The target is an ABM domain-containing protein, and its binder here is a nanobody of 126 residues. The site spans a helical surface and a neighbouring β-strand, which between them present hydrophobic side chains, polar groups and exposed backbone.

Target sequence: MTVPVVAIFVSKPGKEETLEQLFRGVIEKTHAEEGCIIYQLNRDSENPRRFVWTEEWESRDLLQKHLQSAHIIHLFSELPKYIETSDVMVLDKLAGGQAK

Starting nanobody: QVQLVESGGGLVQPGGSLRLSCAASGFGDGFFLGRTLGWFRQAPGQGLEAVAAIIGITGITYYADSVKGRFTISRDNSKNTLYLQMNSLRAEDTAVYYCAASRNILFDNIGSIDYWGQGTLVTVSS

In silico complex, binder last:
Amino acid sequence: MTVPVVAIFVSKPGKEETLEQLFRGVIEKTHAEEGCIIYQLNRDSENPRRFVWTEEWESRDLLQKHLQSAHIIHLFSELPKYIETSDVMVLDKLAGGQAK
Amino acid sequence: QVQLVESGGGLVQPGGSLRLSCAASGFGDGFFLGRTLGWFRQAPGQGLEAVAAIIGITGITYYADSVKGRFTISRDNSKNTLYLQMNSLRAEDTAVYYCAASRNILFDNIGSIDYWGQGTLVTVSS
Repeated sequence: MTVPVVAIFVSKPGKEETLEQLFRGVIEKTHAEEGCIIYQLNRDSENPRRFVWTEEWESRDLLQKHLQSAHIIHLFSELPKYIETSDVMVLDKLAGGQAK
Repeated sequence: QVQLVESGGGLVQPGGSLRLSCAASGFGDGFFLGRTLGWFRQAPGQGLEAVAAIIGITGITYYADSVKGRFTISRDNSKNTLYLQMNSLRAEDTAVYYCAASRNILFDNIGSIDYWGQGTLVTVSS
């Protein structure tokens, strides 16, 4: 059973570009991890300070391994400088998925 | 409904130790992973002070300068319980200690707390 994740971060005013660069810095390493199916950085088209990660992981154990990785621990140690809010949701699949 | 219930407070001599527990109930899978969990305290006549926090998804911990090296926050996922180990206690640690949960990884804004425990009193006196 794959695990969807949505993570929302709102930058401090004026920190949007720096926060985006920090986020971009973890994408390649994360794509190389075991269990990473989707790891997508998005921005709210109506709020340039609101970033949204949409993710899918093969299992909860592999998601947990990702969250304990050096690059994610480092990212989270830097985040307080640049964000004003966060909301990380580990989700249960109900219905839907890829269109044919 | 989510509840946070503290225990382990009491009277202790300076230099002593206590372990606070915060039992969480009434939540689904992912509640702890989606939150930063921690402890606030309120000394008599003072405002609330963030003491320690643990980011549920990464396990990264944060401590107030006044407690660094003396207090350790931890949690046991199998028991849905958050702990605060308090060592080398001082009179200024006397306070009501509150367990709290926030969706924000920044645990320093009481306005971002969406669940509070009832509080447990810690008294440090000779």

Residues are numbered sequentially along each chain, not by an antibody scheme. At the outset, the nanobody's CDR1 touches target Val90, CDR2 rests on target Leu67, Ile73 and Phe76, and CDR3 follows the target from Leu79 to Asp87. Each round tests a set of swaps against the best design so far, called the reference. All structures and outcomes are computed predictions about the interface, not measurements.

In this model, the first round, G34A+N104D, appears to leave the binder far better at binding the target. Binder Gly34 only grazes target Val88, whereas the methyl group of alanine settles against it. In CDR3, Asn104 simply lies against target Thr85; Asp104 keeps that contact and adds hydrogen bonds to the backbone and side chain of target Ser86. Binder Leu33 and Ile57 also reach target Gln64, and Ile57 gains a backbone hydrogen bond to target Gln68, although binder Ile105 leaves target Phe76. Both swaps plausibly improve the fit, and their shares cannot be separated. The pair is carried forward as the reference.

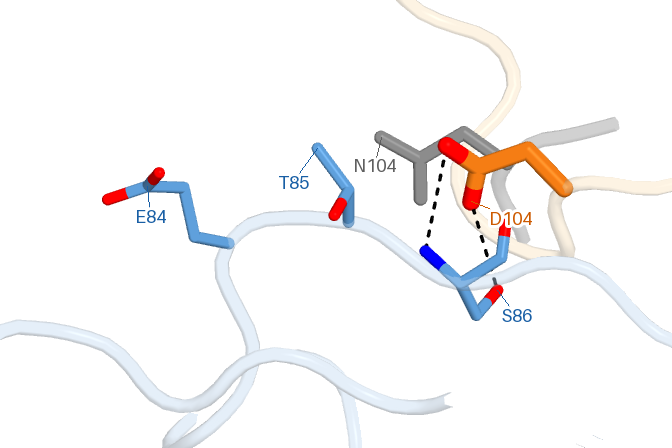
N104D beside target Thr85 and Ser86, with the old side chain in gray, the new one in orange and target residues in blue. These views use one predicted model apiece and draw its polar contacts as dashes; the description keeps to bonds found in a majority of the models.

L33V+I60W+I105S is predicted to be a large loss for binding. In the reference, binder Leu33 touches target Leu63, Leu67 and Val90, binder Ile60 meets target Ile73 and Phe76, and binder Ile105 sits against target Leu79 and Ile83. The variant cannot be placed reliably on the target, so its contacts are unknown. Shortening one hydrophobic side chain, enlarging another and making a third polar could disturb all three loops.

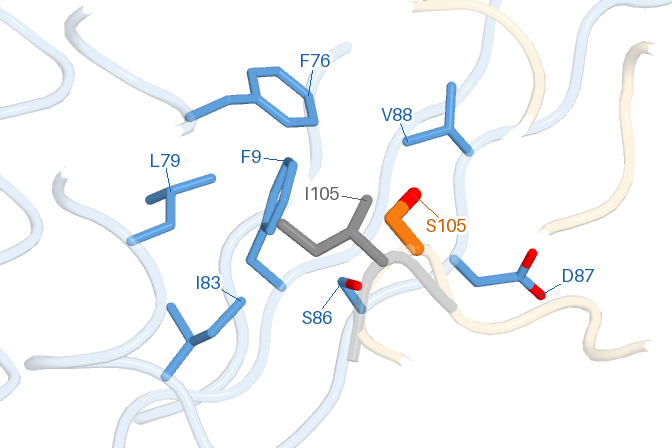
I105S among target residues including Phe76, Leu79 and Ile83.

Modelled binding under T58M+R103I+L106V is severely impaired, and no dependable complex emerges. Binder Arg103 normally forms a salt bridge with target Asp87 and a main-chain hydrogen bond with target Val88; isoleucine cannot supply the charge. Valine may also fall short of target Pro80 and Ile83, which binder Leu106 reaches, while methionine needs more room than binder Thr58 beside target Leu67 and Phe76.

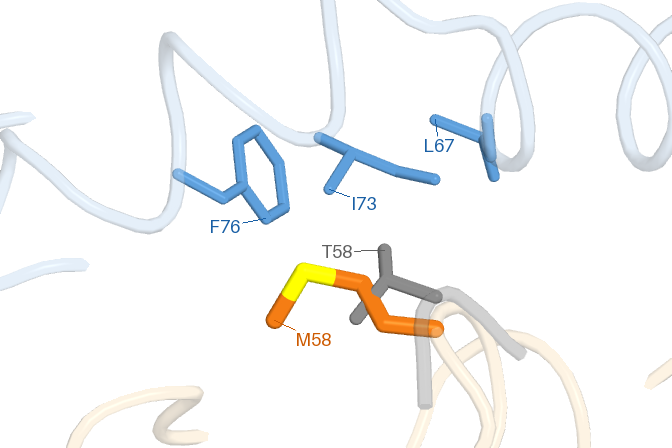
T58M with target Leu67, Ile73 and Phe76.

In the prediction, I60Y+L106Y appears to leave the binder much worse at binding. Both swaps put a broad, hydroxyl-bearing ring where a branched aliphatic group meets the target, one at target Ile73, Phe76 and Ser77, the other at target Pro80, Ile83 and Glu84. A mismatch in shape is plausible, but the bound arrangement is too uncertain to show it.

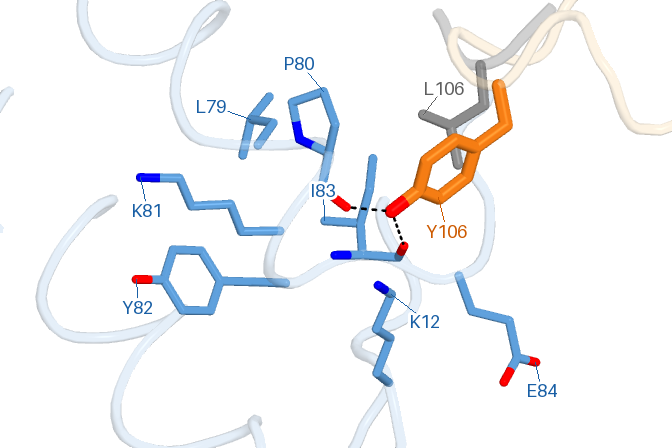
L106Y near target Lys12 and the stretch from Leu79 to Glu84.

D104L+L106H is a heavy loss for computed binding, with no trustworthy placement of the nanobody. Leucine resembles binder Asp104 in outline, but its side chain cannot hydrogen-bond to target Ser86. Histidine brings a polar ring to the spot where binder Leu106 covers target Pro80 and Ile83. Each position thus seems to receive the wrong polarity for its partner.

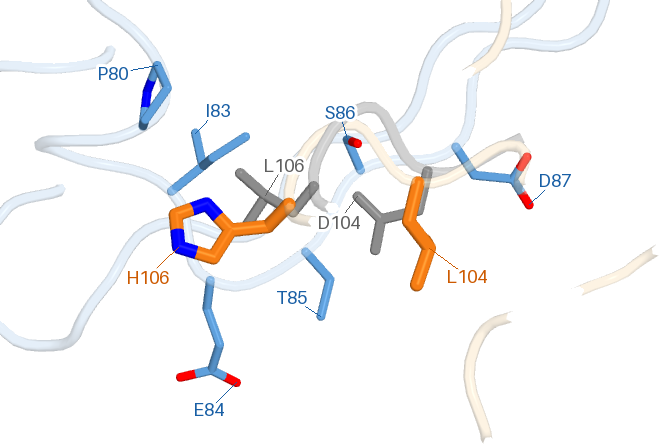
D104L+L106H alongside target Pro80 and Ile83 through Asp87.

Binding under T58Y+R103Y is expected to be greatly weakened. Tyrosine is much bulkier than binder Thr58, which already touches target Leu67 and Phe76, and it lacks the charge that pairs binder Arg103 with target Asp87. Either crowding or the missing ion pair could be responsible, since the model offers no clear structure to distinguish them.

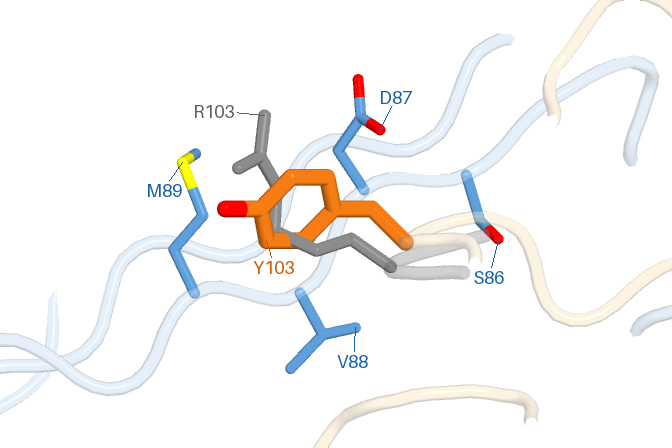
R103Y beside the target strand from Ser86 to Met89.

In this model, G30W+I105M appears to make a far poorer binder, even though both new side chains touch more of the target. Binder Gly30 hardly reaches target Arg60, while Trp30 spreads over target Arg60, Leu63 and Val90. Binder Met105 retains the contacts of isoleucine and adds target Phe76 and Pro80. Meanwhile, binder Leu33 leaves target Val90, and the backbone hydrogen bonds from binder Ile57 to target Gln68 and from binder Arg103 to target Val88 disappear. The added bulk may buy local contact at the expense of how the loops are seated.

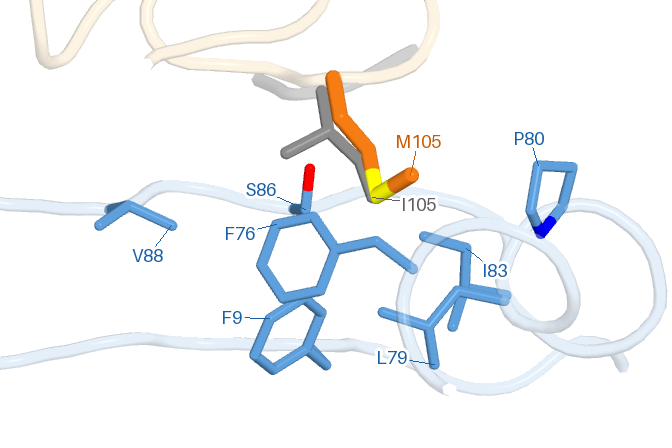
I105M among target residues including Phe76, Leu79, Pro80 and Ile83.

R103G+D104E+L106R is a major predicted loss and yields no credible bound structure. Glycine removes the side chain lying along target Asp87 to Met89, glutamate lengthens the reach of the carboxylate facing target Ser86, and arginine brings charge to the nonpolar contact at target Pro80 and Ile83. Any of these could unseat CDR3.

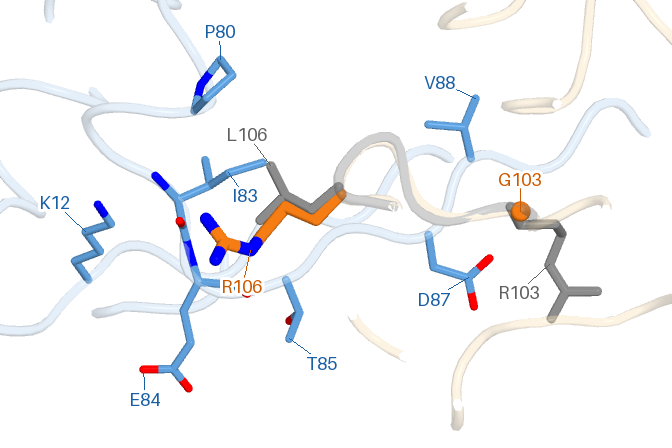
R103G+L106R laid onto the earlier design's pose, with target residues including Lys12, Pro80, Ile83 and Asp87.

Computed binding under I60L+D104Q is strongly impaired. Binder Leu60 meets target Ile73, Phe76 and Ser77 just as isoleucine does, but binder Gln104 keeps only the contact with target Thr85 and forfeits the hydrogen bonds to target Ser86. Its CDR3 neighbours shift too: Arg103 loses target Val88 and Leu106 loses target Glu84, although Ile105 gains contact with target Phe76 and Ser86. The pattern points to D104Q as the likelier cause.

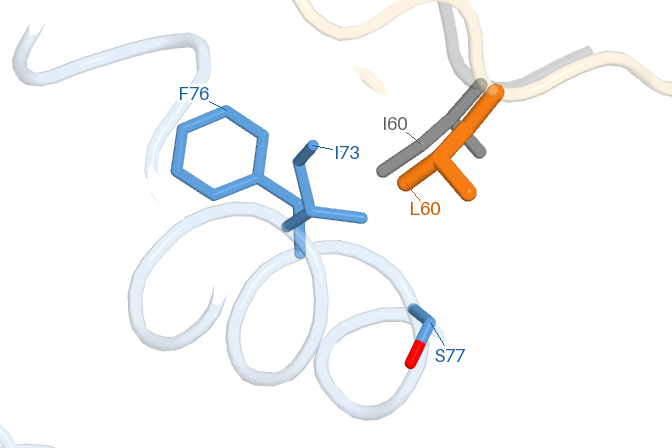
I60L against target Ile73, Phe76 and Ser77.

As modelled, D104S+L106R appears to leave the nanobody far less able to bind. Binder Ser104 still hydrogen-bonds to the side chain of target Ser86, but no longer to its backbone. Binder Arg106 abandons the surface that leucine covers and lies near target Lys12, where like charges probably repel. Contacts with target Gln68, Val88 and Val90 also suffer.

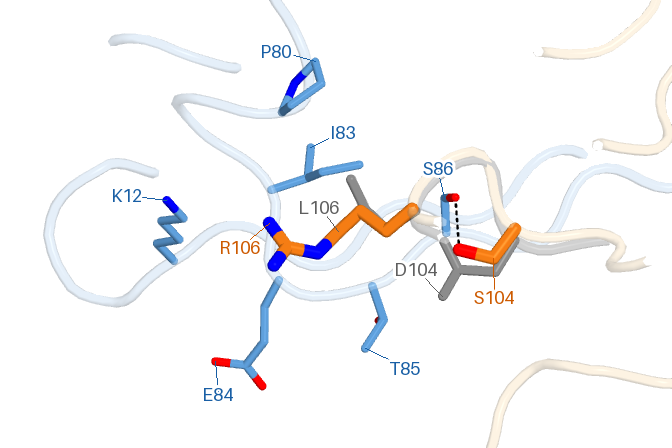
D104S+L106R with target Lys12, Pro80 and Ile83 through Ser86.

D104G+I105N is a steep loss for predicted binding, and the nanobody's position becomes uncertain. Glycine deletes the carboxylate facing target Ser86 and makes the loop more flexible, while asparagine offers an amide to the hydrophobic target residues Leu79 and Ile83. CDR3 probably loses polar and nonpolar support together.

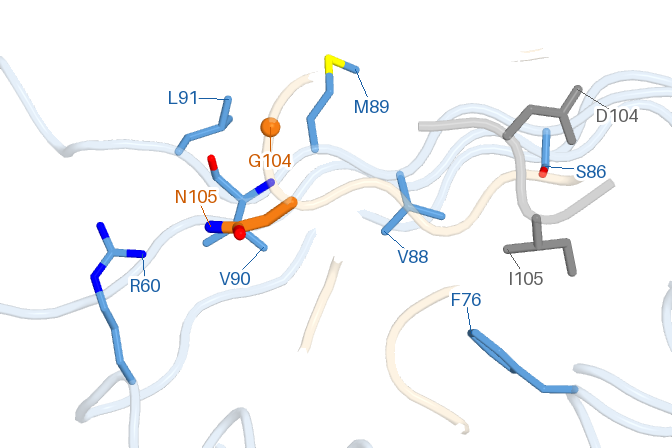
D104G+I105N laid onto the earlier design's pose, with target residues including Phe76, Ser86 and Val88.

Binding under T58V+D104N is predicted to be sharply impaired. Binder Val58 adds target Ile73 to the contacts of threonine, and the restored binder Asn104 hydrogen-bonds to target Thr85 and Ser86. Binder Ile105 regains target Phe76, while binder Ile57 loses its backbone bond to target Gln68. These contacts do not readily explain so large a drop.

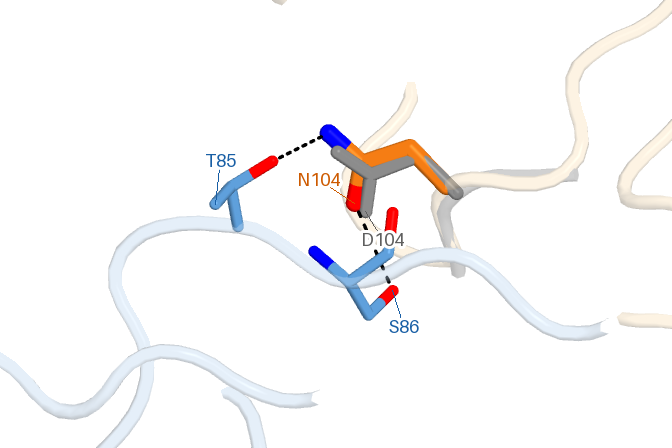
D104N beside target Thr85 and Ser86.

In this model, I57A+T58V+I60L appears to leave the binder better at binding the target, and it becomes the reference. Binder Ala57 gives up the packing of isoleucine against target Gln64 and Gln68, yet keeps target Leu67 and the backbone bond to Gln68. Binder Val58 trades a hydroxyl for a methyl and adds target Ile73, while binder Leu60 preserves its predecessor's contacts. Elsewhere, binder Leu33 reaches target Arg60, binder Ile105 meets target Phe76, and binder Asn109 hydrogen-bonds to the backbone of target Glu84. The reshaped CDR2 may let the whole nanobody settle more comfortably. Because T58V and I60L are tolerated here, their earlier poor showings probably reflect the accompanying loss of Asp104, although I57A could alter their effect.

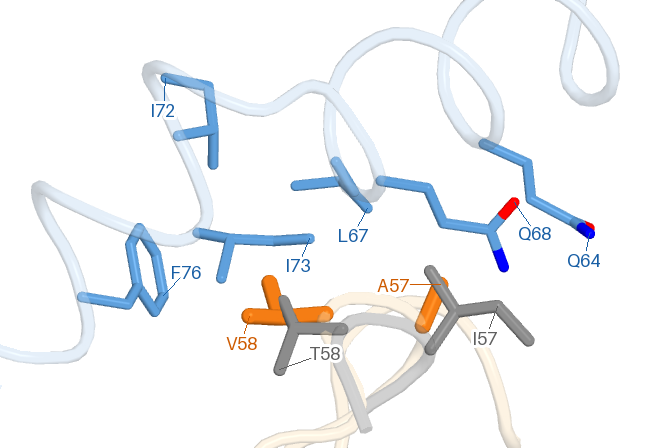
I57A+T58V facing target residues including Leu67, Gln68, Ile73 and Phe76.

D29N+L60D is a loss for modelled binding. Binder Asp29 only brushes target Arg60, and Asn29 gains a backbone hydrogen bond to it. Binder Asp60, however, all but withdraws from target Ile73, Phe76 and Ser77. A short, charged side chain seems ill suited to this largely hydrophobic patch, and the cost probably outweighs the new bond.

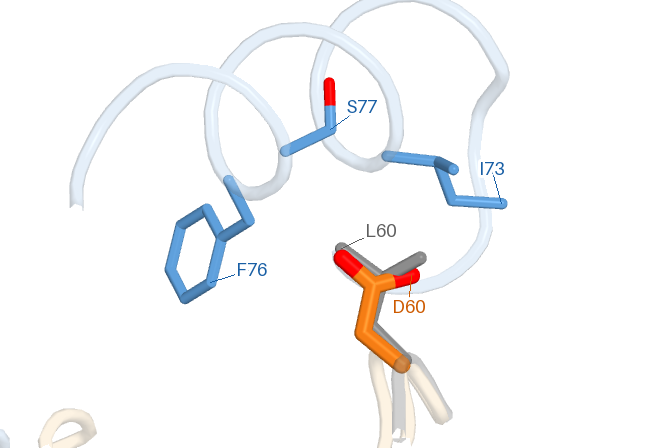
L60D with target Ile73, Phe76 and Ser77.

Predicted binding under L33I+V58Y is impaired. Binder Ile33 keeps target Arg60 and picks up Leu63, but loses target Gln64, Leu67 and Val90. Binder Tyr58 misses target Ile73, and binder Ile55 parts from target Phe76. Branching nearer the backbone may limit the reach of the first side chain, while the ring of the second may displace its neighbours.

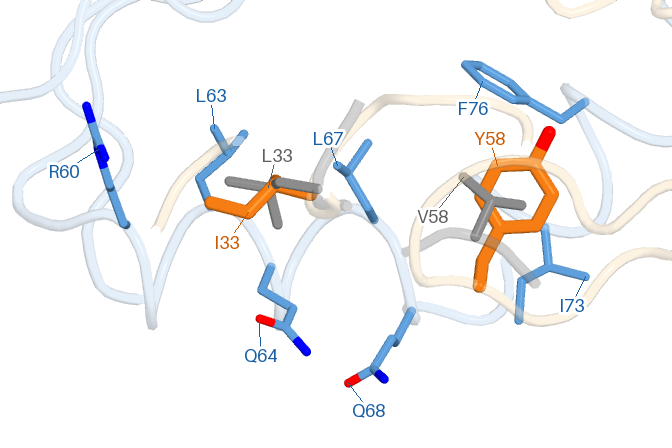
L33I+V58Y along the target's helical surface, including Arg60, Leu67, Ile73 and Phe76.

By computation, S102T+D108E appears to make the nanobody a better binder, and both swaps enter the reference. Neither CDR3 position holds a steady contact with the target before or after, so the contacts leave the gain unexplained. An indirect effect on the loop's shape is possible.

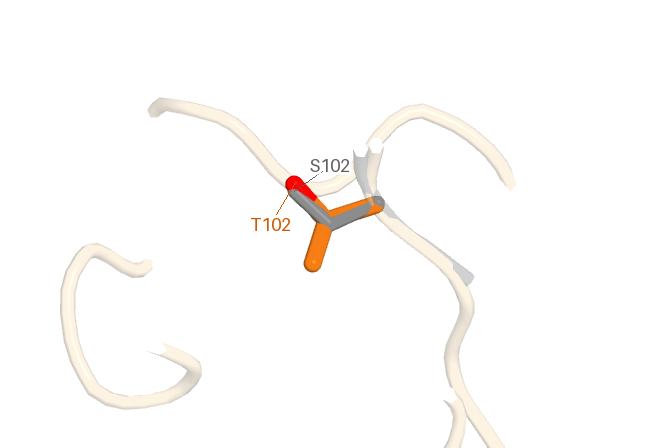
S102T, with no target residue close enough to be drawn.

R103Y+D104L is a large loss for predicted binding, leaving no well-defined complex. In the reference, binder Arg103 runs along target Asp87 to Met89, and binder Asp104 hydrogen-bonds to target Ser86. Replacing both charged residues with largely hydrophobic ones probably undoes the polar fit along the strand.

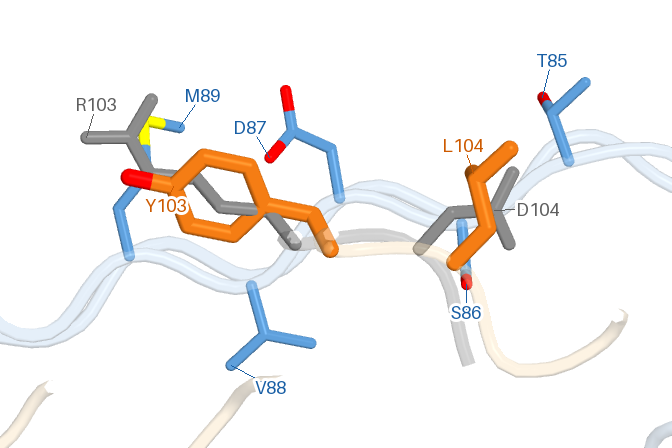
R103Y+D104L beside target Thr85 through Met89.

The best design overall carries G34A+I57A+T58V+I60L+S102T+N104D+D108E. It is predicted to bind far better than the starting nanobody, and its interface is modelled with confidence.

Final nanobody: QVQLVESGGGLVQPGGSLRLSCAASGFGDGFFLARTLGWFRQAPGQGLEAVAAIIGAVGLTYYADSVKGRFTISRDNSKNTLYLQMNSLRAEDTAVYYCAATRDILFENIGSIDYWGQGTLVTVSS

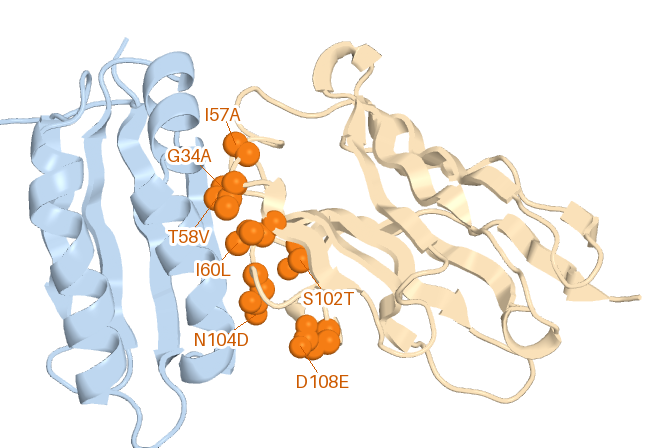
The whole final complex, with the target in pale blue, the binder in pale orange and side chains that differ from the start as orange spheres.

The predictions favor a binder that joins precise hydrogen bonding along the target strand to modestly sized hydrophobic groups on the helices. In CDR3, the clearest preference is for Asp104 opposite target Ser86: every variant that replaces it fares far worse, even with asparagine or glutamate, though always alongside other swaps. Around it, the favored binder residues are Arg103 along target Asp87 to Met89, Ile105 against target Phe76, Leu79 and Ile83, and Leu106 over target Pro80. Binder Thr102 and Glu108 are favored as a pair, without steady contact.

In CDR2, the predictions favor a small Ala57 and aliphatic Val58 and Leu60 over target Leu67, Ile73 and Phe76. In CDR1, they favor Leu33 spanning helix and strand, with Ala34 against target Val88. They weigh against designs with aromatic rings at binder positions 58, 60, 103 or 106, polar or charged groups at 60, 105 or 106, and added bulk that gains contact while sacrificing backbone hydrogen bonds.